The target was a putative bacterial monooxygenase, or possibly one domain of it, with this sequence: MSLTIVASFQAHPGKGDALQEVLRGLIAPTLAEDGCVQYDLHRNNSDPDHFLFYETWETRPLWRDHAASDHIAAFGALKDELVAEMVVHEMSRVD

The binder was a nanobody, numbered here sequentially along its chain and not by an antibody scheme, and it started as: QVQLVESGGGLVQPGRSLRLSCAASGYDVSEYMNAWYRQAPGKQRELVASILSSGLTFYADSVKGRFTISRDNGKNTVYLQMNSLKPEDTAVYYCNVLFGGYWGQGTQVTVSS

Computed backbone of the complex, before any changes:
């Protein structure tokens, strides 16, 4: 059963460009992971410090493997300096 | 082909300094995020410092104020200046393209009386 993830990131004021660079760096290694179907980064047109990942994963366990990956751990080491708020929504597509 | 070669490690007394170098080829260090990691025996590899393409730098709390990451774009080289070294800094140090999966072979730093 596939899983949809919507991850919202609010940068600290003025940190939007730095956060974008770091979040962009996650795209290639994440797309290479087993089970990653979609990993799309968006920047809010009305708030340049706000970002969203729209993600599709084949299974929840494969998404949990992603959460434990080296590149997510490296992001975690930078997060407090860059991100004021992070919200993750786990969702199922409704046809 | 991306290649990273670390150098500058050694055995030093506590309180002394070392400068590590990471010679990069196959990419421009100014265009990517570069990092130093370390791994002590029996421990997990940990991020020590990173430098973004913009030049913004980040440090682990354990090294903040003592270590400085920098780069020389003309030499395509990333540096880690390590001051006020402590025995707990003993580890193999690796340079890495942050998030890119490219690692050097590592250089040993030993801080011991």

The site lay on the target's helices. One stretch offered A18, E21, V22, G25 and L26, and another offered H71, A74, F75, A77, L78, E81 and L82, so the surface was largely nonpolar, with acidic side chains mixed in. In the starting design, the binder's M33 in CDR1 and L52 in CDR2 rested against the target's E21 and V22, while S53 hydrogen bonded to E21. The binder's F58, also in CDR2, lay on L78, E81 and L82, and F99 in CDR3 reached both stretches.

All the structures and binding changes I'll describe were computed, and none was measured. Each variant was made from the best design up to that point and compared with it. I'll call that design the reference, and at the outset it was the starting nanobody.

Let's begin in CDR3. After F99L, the binder was predicted to hold the target more loosely than the reference did. The phenylalanine had been nestled among the target's V22, G25, L26, H71, A74 and F75, whereas the leucine found no stable contact. The binder's Y37 picked up A74, but M33 and L52 both let go of V22. Leucine is hydrophobic too, so I would infer that the size and flat shape of the ring mattered.

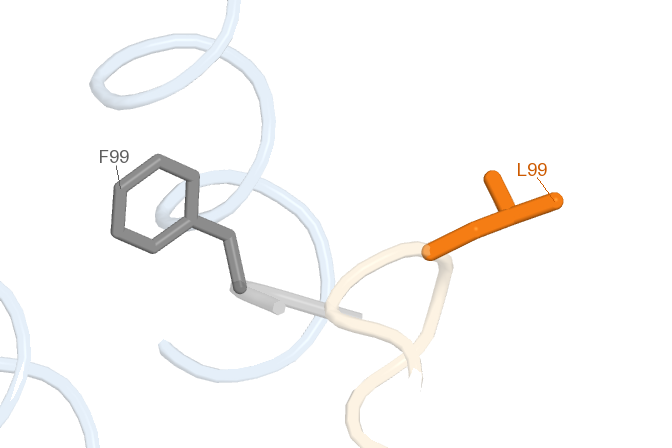
The F99L mutation, with the old binder overlaid on the new pose, the old side chain gray and the new one orange; target residues would be blue, but none is near enough to draw. Only one of the repeated predictions is pictured each time, with dashes for its possible hydrogen bonds; the text goes by what most predictions agree on, which may be fewer bonds.

Applied to the reference, L52V in CDR2 strongly disfavored predicted binding. Leucine had touched both E21 and V22 of the target, and valine kept only E21. The binder's M33 lost V22 as well, while Y37 gained A74, and L47 and F99 gained L78. Valine is one carbon shorter and branches close to the backbone, so it probably lacked the reach to cover V22.

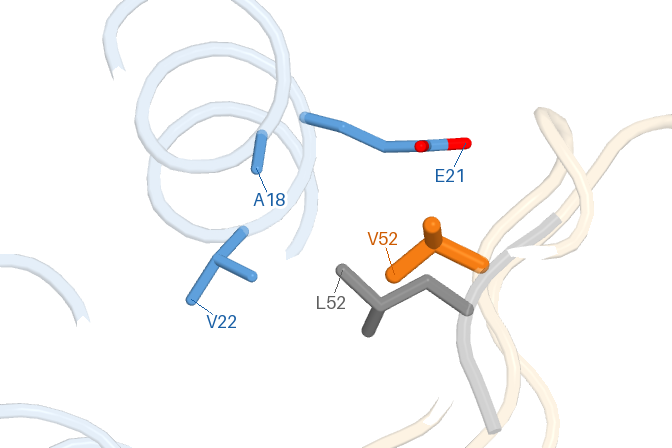
The L52V mutation, shown with target residues A18, E21 and V22.

Modeling suggested that with S50D, also in CDR2, the binder lost a great deal of affinity. The serine had only grazed the target's L78, and with aspartate the complex could not be placed with confidence. That left no new contacts to interpret. One plausible reading is that a carboxylate was costly to bury beside a leucine, on a surface that already carried negative charge.

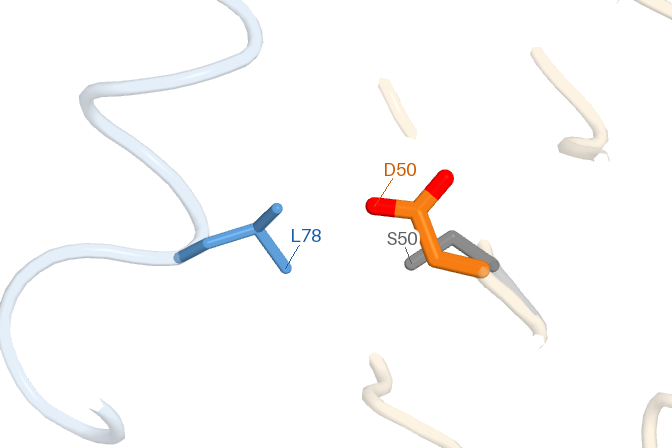
The S50D mutation, shown with target residue L78.

Back in CDR3, the variant was F99Y, and predicted binding diminished. Tyrosine held none of the phenylalanine's contacts steadily, from the target's V22 across to F75. Elsewhere, the binder's Y37 met A74 and L47 met L78, while M33 came off V22. The only chemical difference was a hydroxyl at the tip of the ring, which suggests that this mostly nonpolar hollow lacked either room or a partner for it.

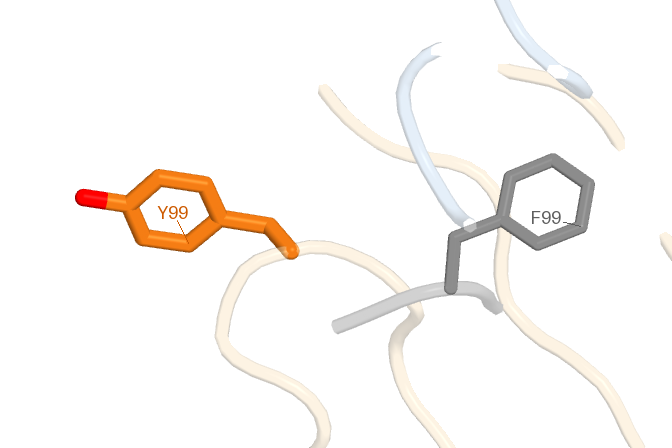
The F99Y mutation, with the old binder overlaid on the new pose and no target residue near enough to draw.

Then came S54K in CDR2, which appeared in the model to enhance binding greatly. The serine had just brushed the target's E21, and the lysine had no persistent contact with the target. The binder's framework residue L47 gained L78, and L52 lost E21. These contacts don't explain so large a change. A positive charge near an acidic surface might have helped from a distance, but that is conjecture. This variant became the reference, and K54 was carried forward.

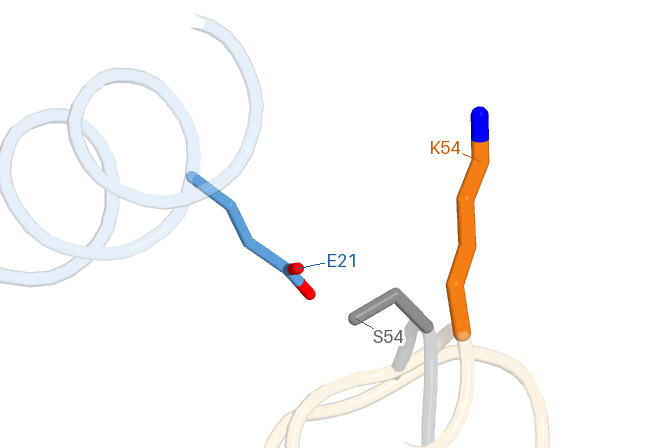
The S54K mutation, shown with target residue E21.

With L56F, further along CDR2, the binder was expected to grip the target less tightly than the new reference. Leucine had sat at the fringe, barely reaching the target's K15 and A18, and phenylalanine settled against A18. So a firmer contact came with a poorer prediction. The contacts offer no reason for that, although a rigid ring may have been awkward to fit at this edge.

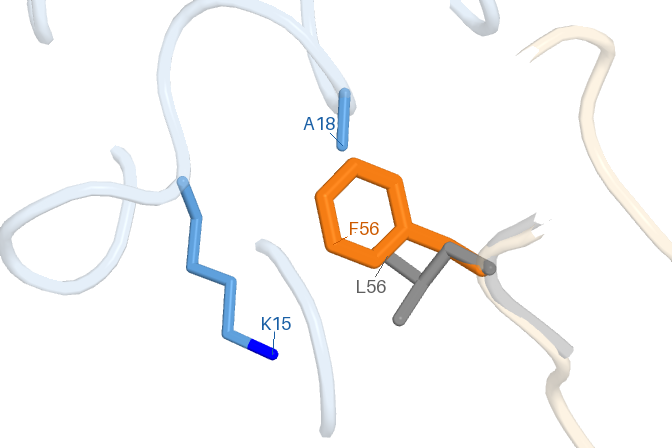
The L56F mutation, shown with target residues K15 and A18.

Introducing F58Y in CDR2 weighed heavily against binding in the prediction. Phenylalanine had covered the target's L78, E81 and L82, whereas tyrosine lay on A77 and L78. The binder's M33 lost V22 but gained a backbone hydrogen bond to E21, L52 returned to E21, and K54 formed a salt bridge with the target's D17. Those additions evidently did not compensate. My inference is that the hydroxyl displaced the ring from its nonpolar seat near L82.

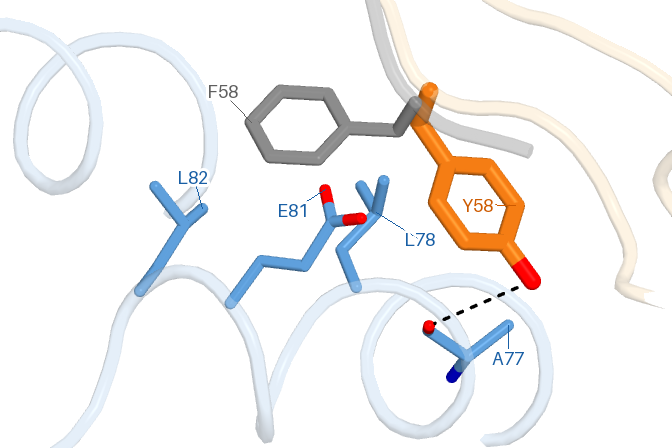
The F58Y mutation, shown with target residues A77, L78, E81 and L82.

The calculations indicated that S50G cost the binder affinity. Serine's light touch on the target's L78 disappeared with the side chain, and the other contacts showed no change. Glycine may have left a small gap or loosened the backbone at the start of CDR2. Taken with the aspartate result, this suggested that position 50 was suited to a small, uncharged side chain.

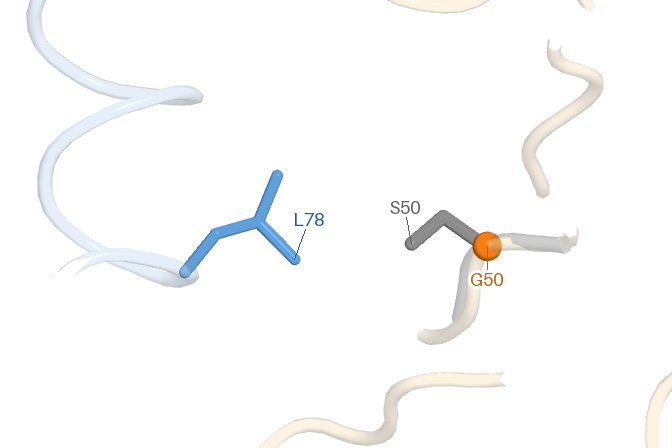
The S50G mutation, shown with target residue L78.

For the variant L56S, computed binding fell sharply. Leucine's marginal contacts with the target's K15 and A18 gave way to a serine with no steady partner. That small loss hardly accounts for the size of the drop. Since phenylalanine had also done worse here, a medium-sized aliphatic side chain may have suited this edge, or helped CDR2 keep its shape.

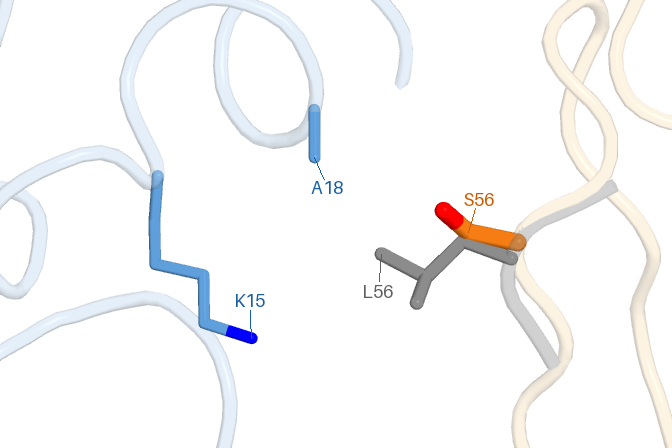
The L56S mutation, shown with target residues K15 and A18.

F99Y was modeled again, now in the presence of K54, and it appeared to impair binding severely. Of everything phenylalanine had touched in the target, tyrosine kept only G25. The binder's Y37 gained A74 and L52 gained E21, while M33 lost E21. In both backgrounds, then, the hydroxyl seemed to keep the ring from seating between the helices.

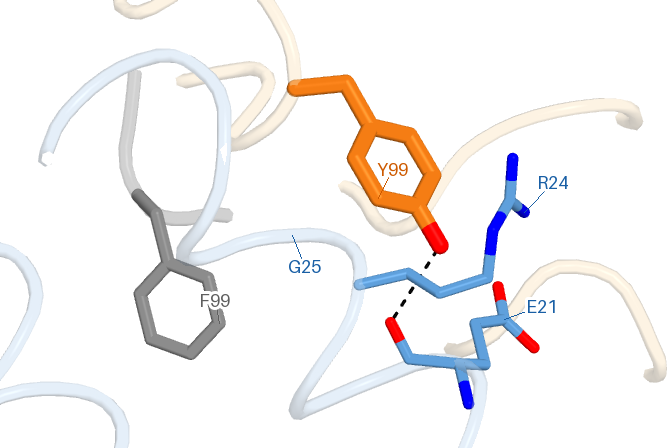
The F99Y mutation, with the old binder overlaid on the new pose, shown with target residues E21, R24 and G25.

After F99W, the modeled hold on the target was far looser than the reference's. Tryptophan kept the target's V22, G25, L26, A74 and F75, added L78, and hydrogen bonded to the backbone of V22, but it lost H71. Again the binder's Y37 gained A74, L52 gained E21 and M33 lost E21. Judged by its contacts alone, this side chain looked well placed. Perhaps the larger ring fitted only by nudging the rest of the binder out of position.

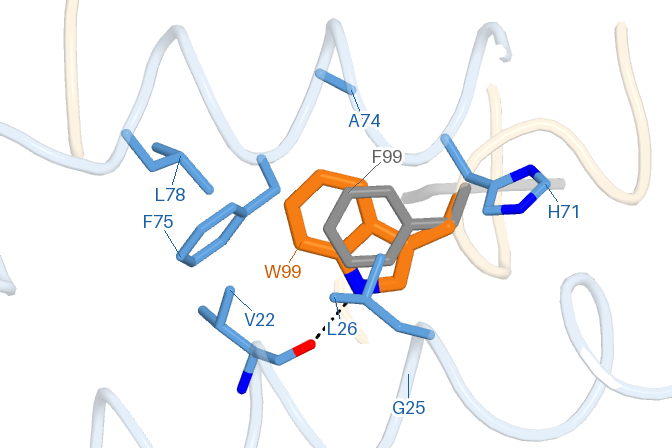
The F99W mutation, shown with target residues V22, G25, L26, H71, A74, F75 and L78.

Made on the reference, L52F was predicted to be very unfavorable for binding. Leucine by now rested on the target's A18 and V22, and with phenylalanine no reliable pose emerged. I can only suppose that the ring was too bulky for the space against the helix. With valine apparently too short, position 52 looked sensitive to size in both directions.

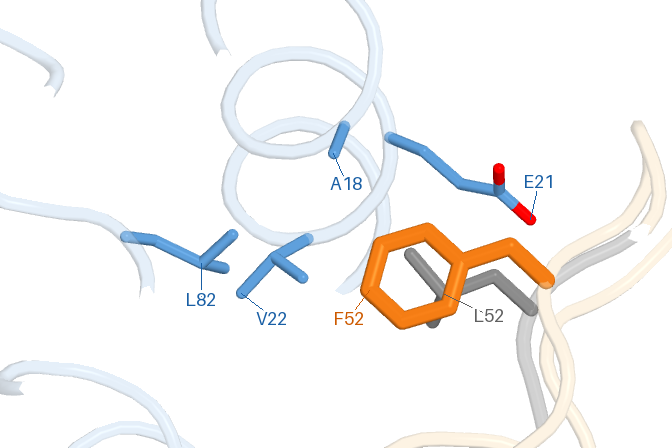
The L52F mutation, shown with target residues A18, E21, V22 and L82.

When F99L was revisited with K54 present, modeling suggested a large loss of affinity. This time leucine reached the target's V22 and G25, but it gave up L26, H71, A74 and F75. The binder's Y37 again found A74, and L52 found E21. Phenylalanine had now outperformed a smaller, a more polar and a larger replacement, which I take to mean that the hollow matched it in both shape and chemistry.

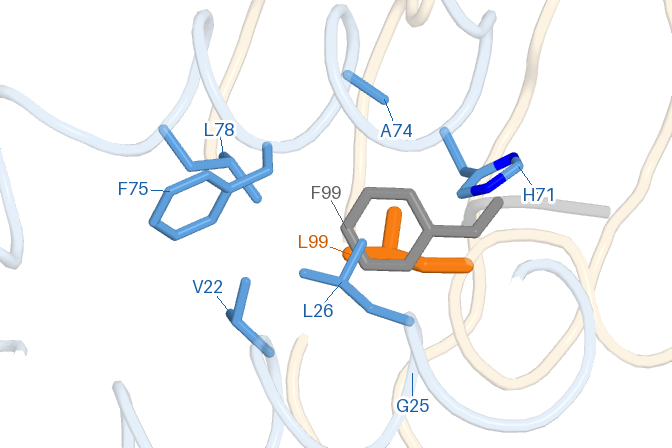
The F99L mutation, shown with target residues V22, G25, L26, H71, A74, F75 and L78.

In CDR1, the variant was M33L, and predicted binding was much diminished. Methionine had lain across the target's E21 and V22, and leucine retained E21 alone. The two side chains are similar in volume, but methionine is longer, unbranched and more flexible, which probably let it extend to V22. As with L52V, a conservative mutation lost touch with that valine and fared badly.

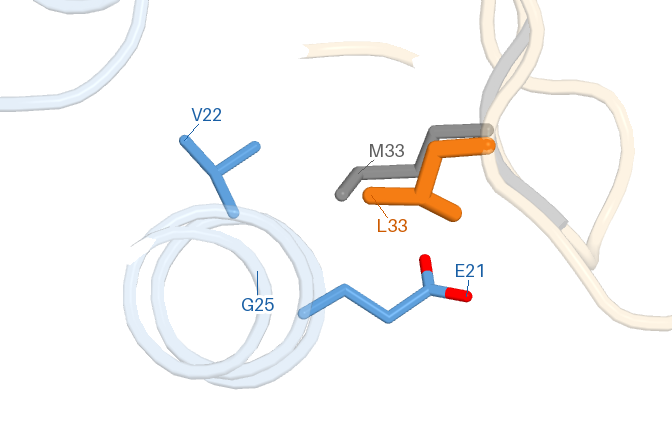
The M33L mutation, shown with target residues E21, V22 and G25.

The model was next given S53G in CDR2, which seemed to weaken binding substantially. Serine had hydrogen bonded to the target's E21 through both its backbone and its side chain, and glycine kept only the backbone bond. The binder's M33 also left E21 and V22 for L78. A hydroxyl is a good partner for a carboxylate, and this one likely helped to fix the neighboring nonpolar side chains in place.

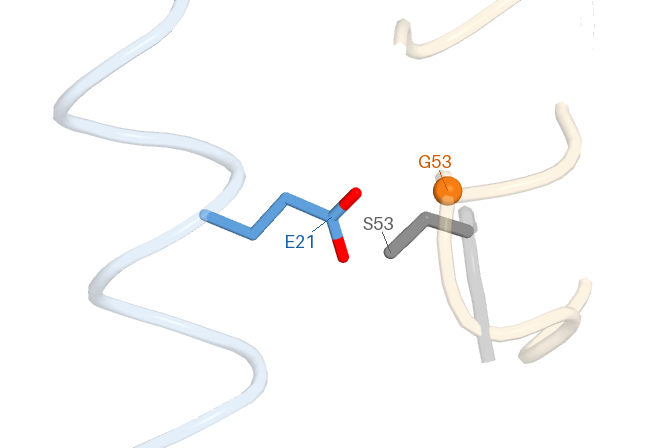
The S53G mutation, shown with target residue E21.

After F58L in CDR2, the binder was predicted to hold the target more tightly than the reference did. Leucine covered the same target residues as phenylalanine had, L78, E81 and L82. Next door, the binder's Y59 gained a backbone hydrogen bond to E81. The binder's D61 also came near the target's D80, a pairing of like charges that would not be expected to help. The smaller side chain may have let the backbone approach while preserving the nonpolar packing. This variant became the reference, carrying both K54 and L58.

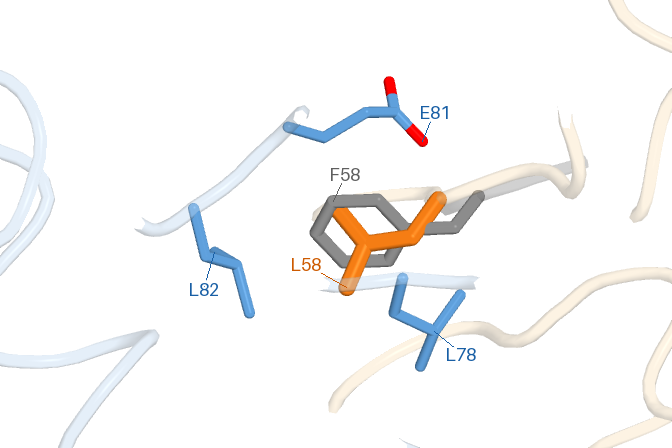
The F58L mutation, shown with target residues L78, E81 and L82.

Applied to that reference, L58S strongly disfavored computed binding. Serine still touched the target's L78 and traded leucine's packing on E81 for a hydrogen bond, but it lost L82. The binder's Y59 lost its bond to E81, L47 lost A77, and M33 lost V22. In exchange, M33 gained L78 and a backbone bond to E21, and L52 regained E21. Both polar replacements at position 58 had lost L82 and done poorly, so nonpolar cover of that residue probably mattered.

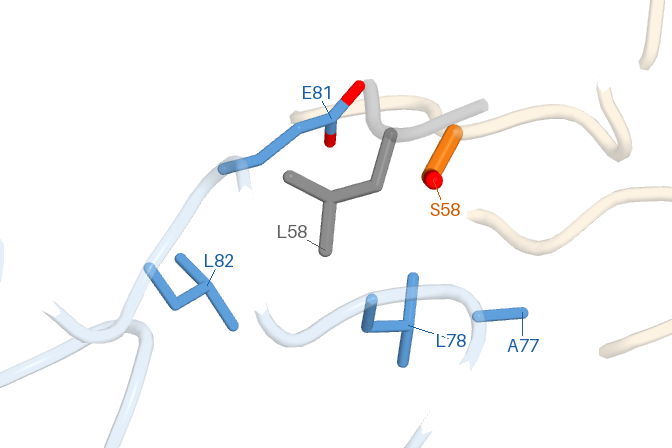
The L58S mutation, shown with target residues A77, L78, E81 and L82.

The best design overall therefore carried S54K and F58L. It had a confidently modeled interface and was predicted to bind far better than the starting nanobody. Its sequence was: QVQLVESGGGLVQPGRSLRLSCAASGYDVSEYMNAWYRQAPGKQRELVASILSKGLTLYADSVKGRFTISRDNGKNTVYLQMNSLKPEDTAVYYCNVLFGGYWGQGTQVTVSS

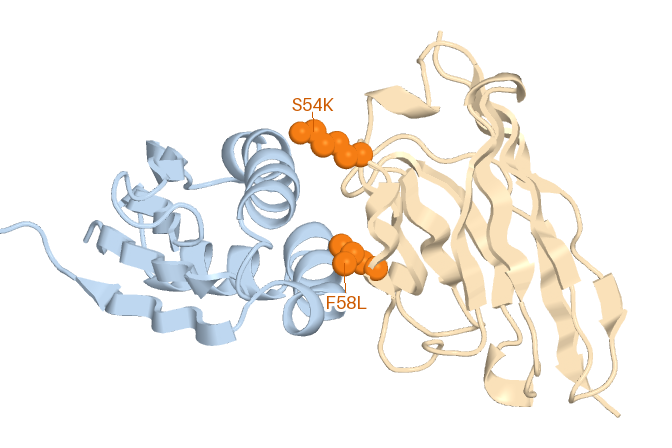
The whole final complex, with the target pale blue, the binder pale orange and the side chains that differ from the start as orange spheres.

So what did this target want from a binder? The predictions favored phenylalanine at binder position 99, spanning the target's helices from V22 and L26 to H71 and F75. They favored methionine at 33 and leucine at 52, both reaching V22, with serine at 53 hydrogen bonding to E21. At 58 they favored leucine over L78, E81 and L82, with the backbone of the binder's Y59 bonded to E81. The binder's L47, K64 and L98 added packing along that same stretch, although they were never varied. Around the margins, the preferences were serine at 50, lysine at 54 and leucine at 56, for reasons the contacts left largely open.

The predictions argued against hydroxyls at 58 or 99, a smaller or larger side chain at 52 or 99, leucine at 33, aspartate at 50, glycine at 50 or 53, and phenylalanine or serine at 56. Several poorer variants gained a hydrogen bond or a salt bridge while losing part of their nonpolar packing. What the models favored was a close fit to these helices, with the hydrogen bonds to E21 and E81 made alongside that fit.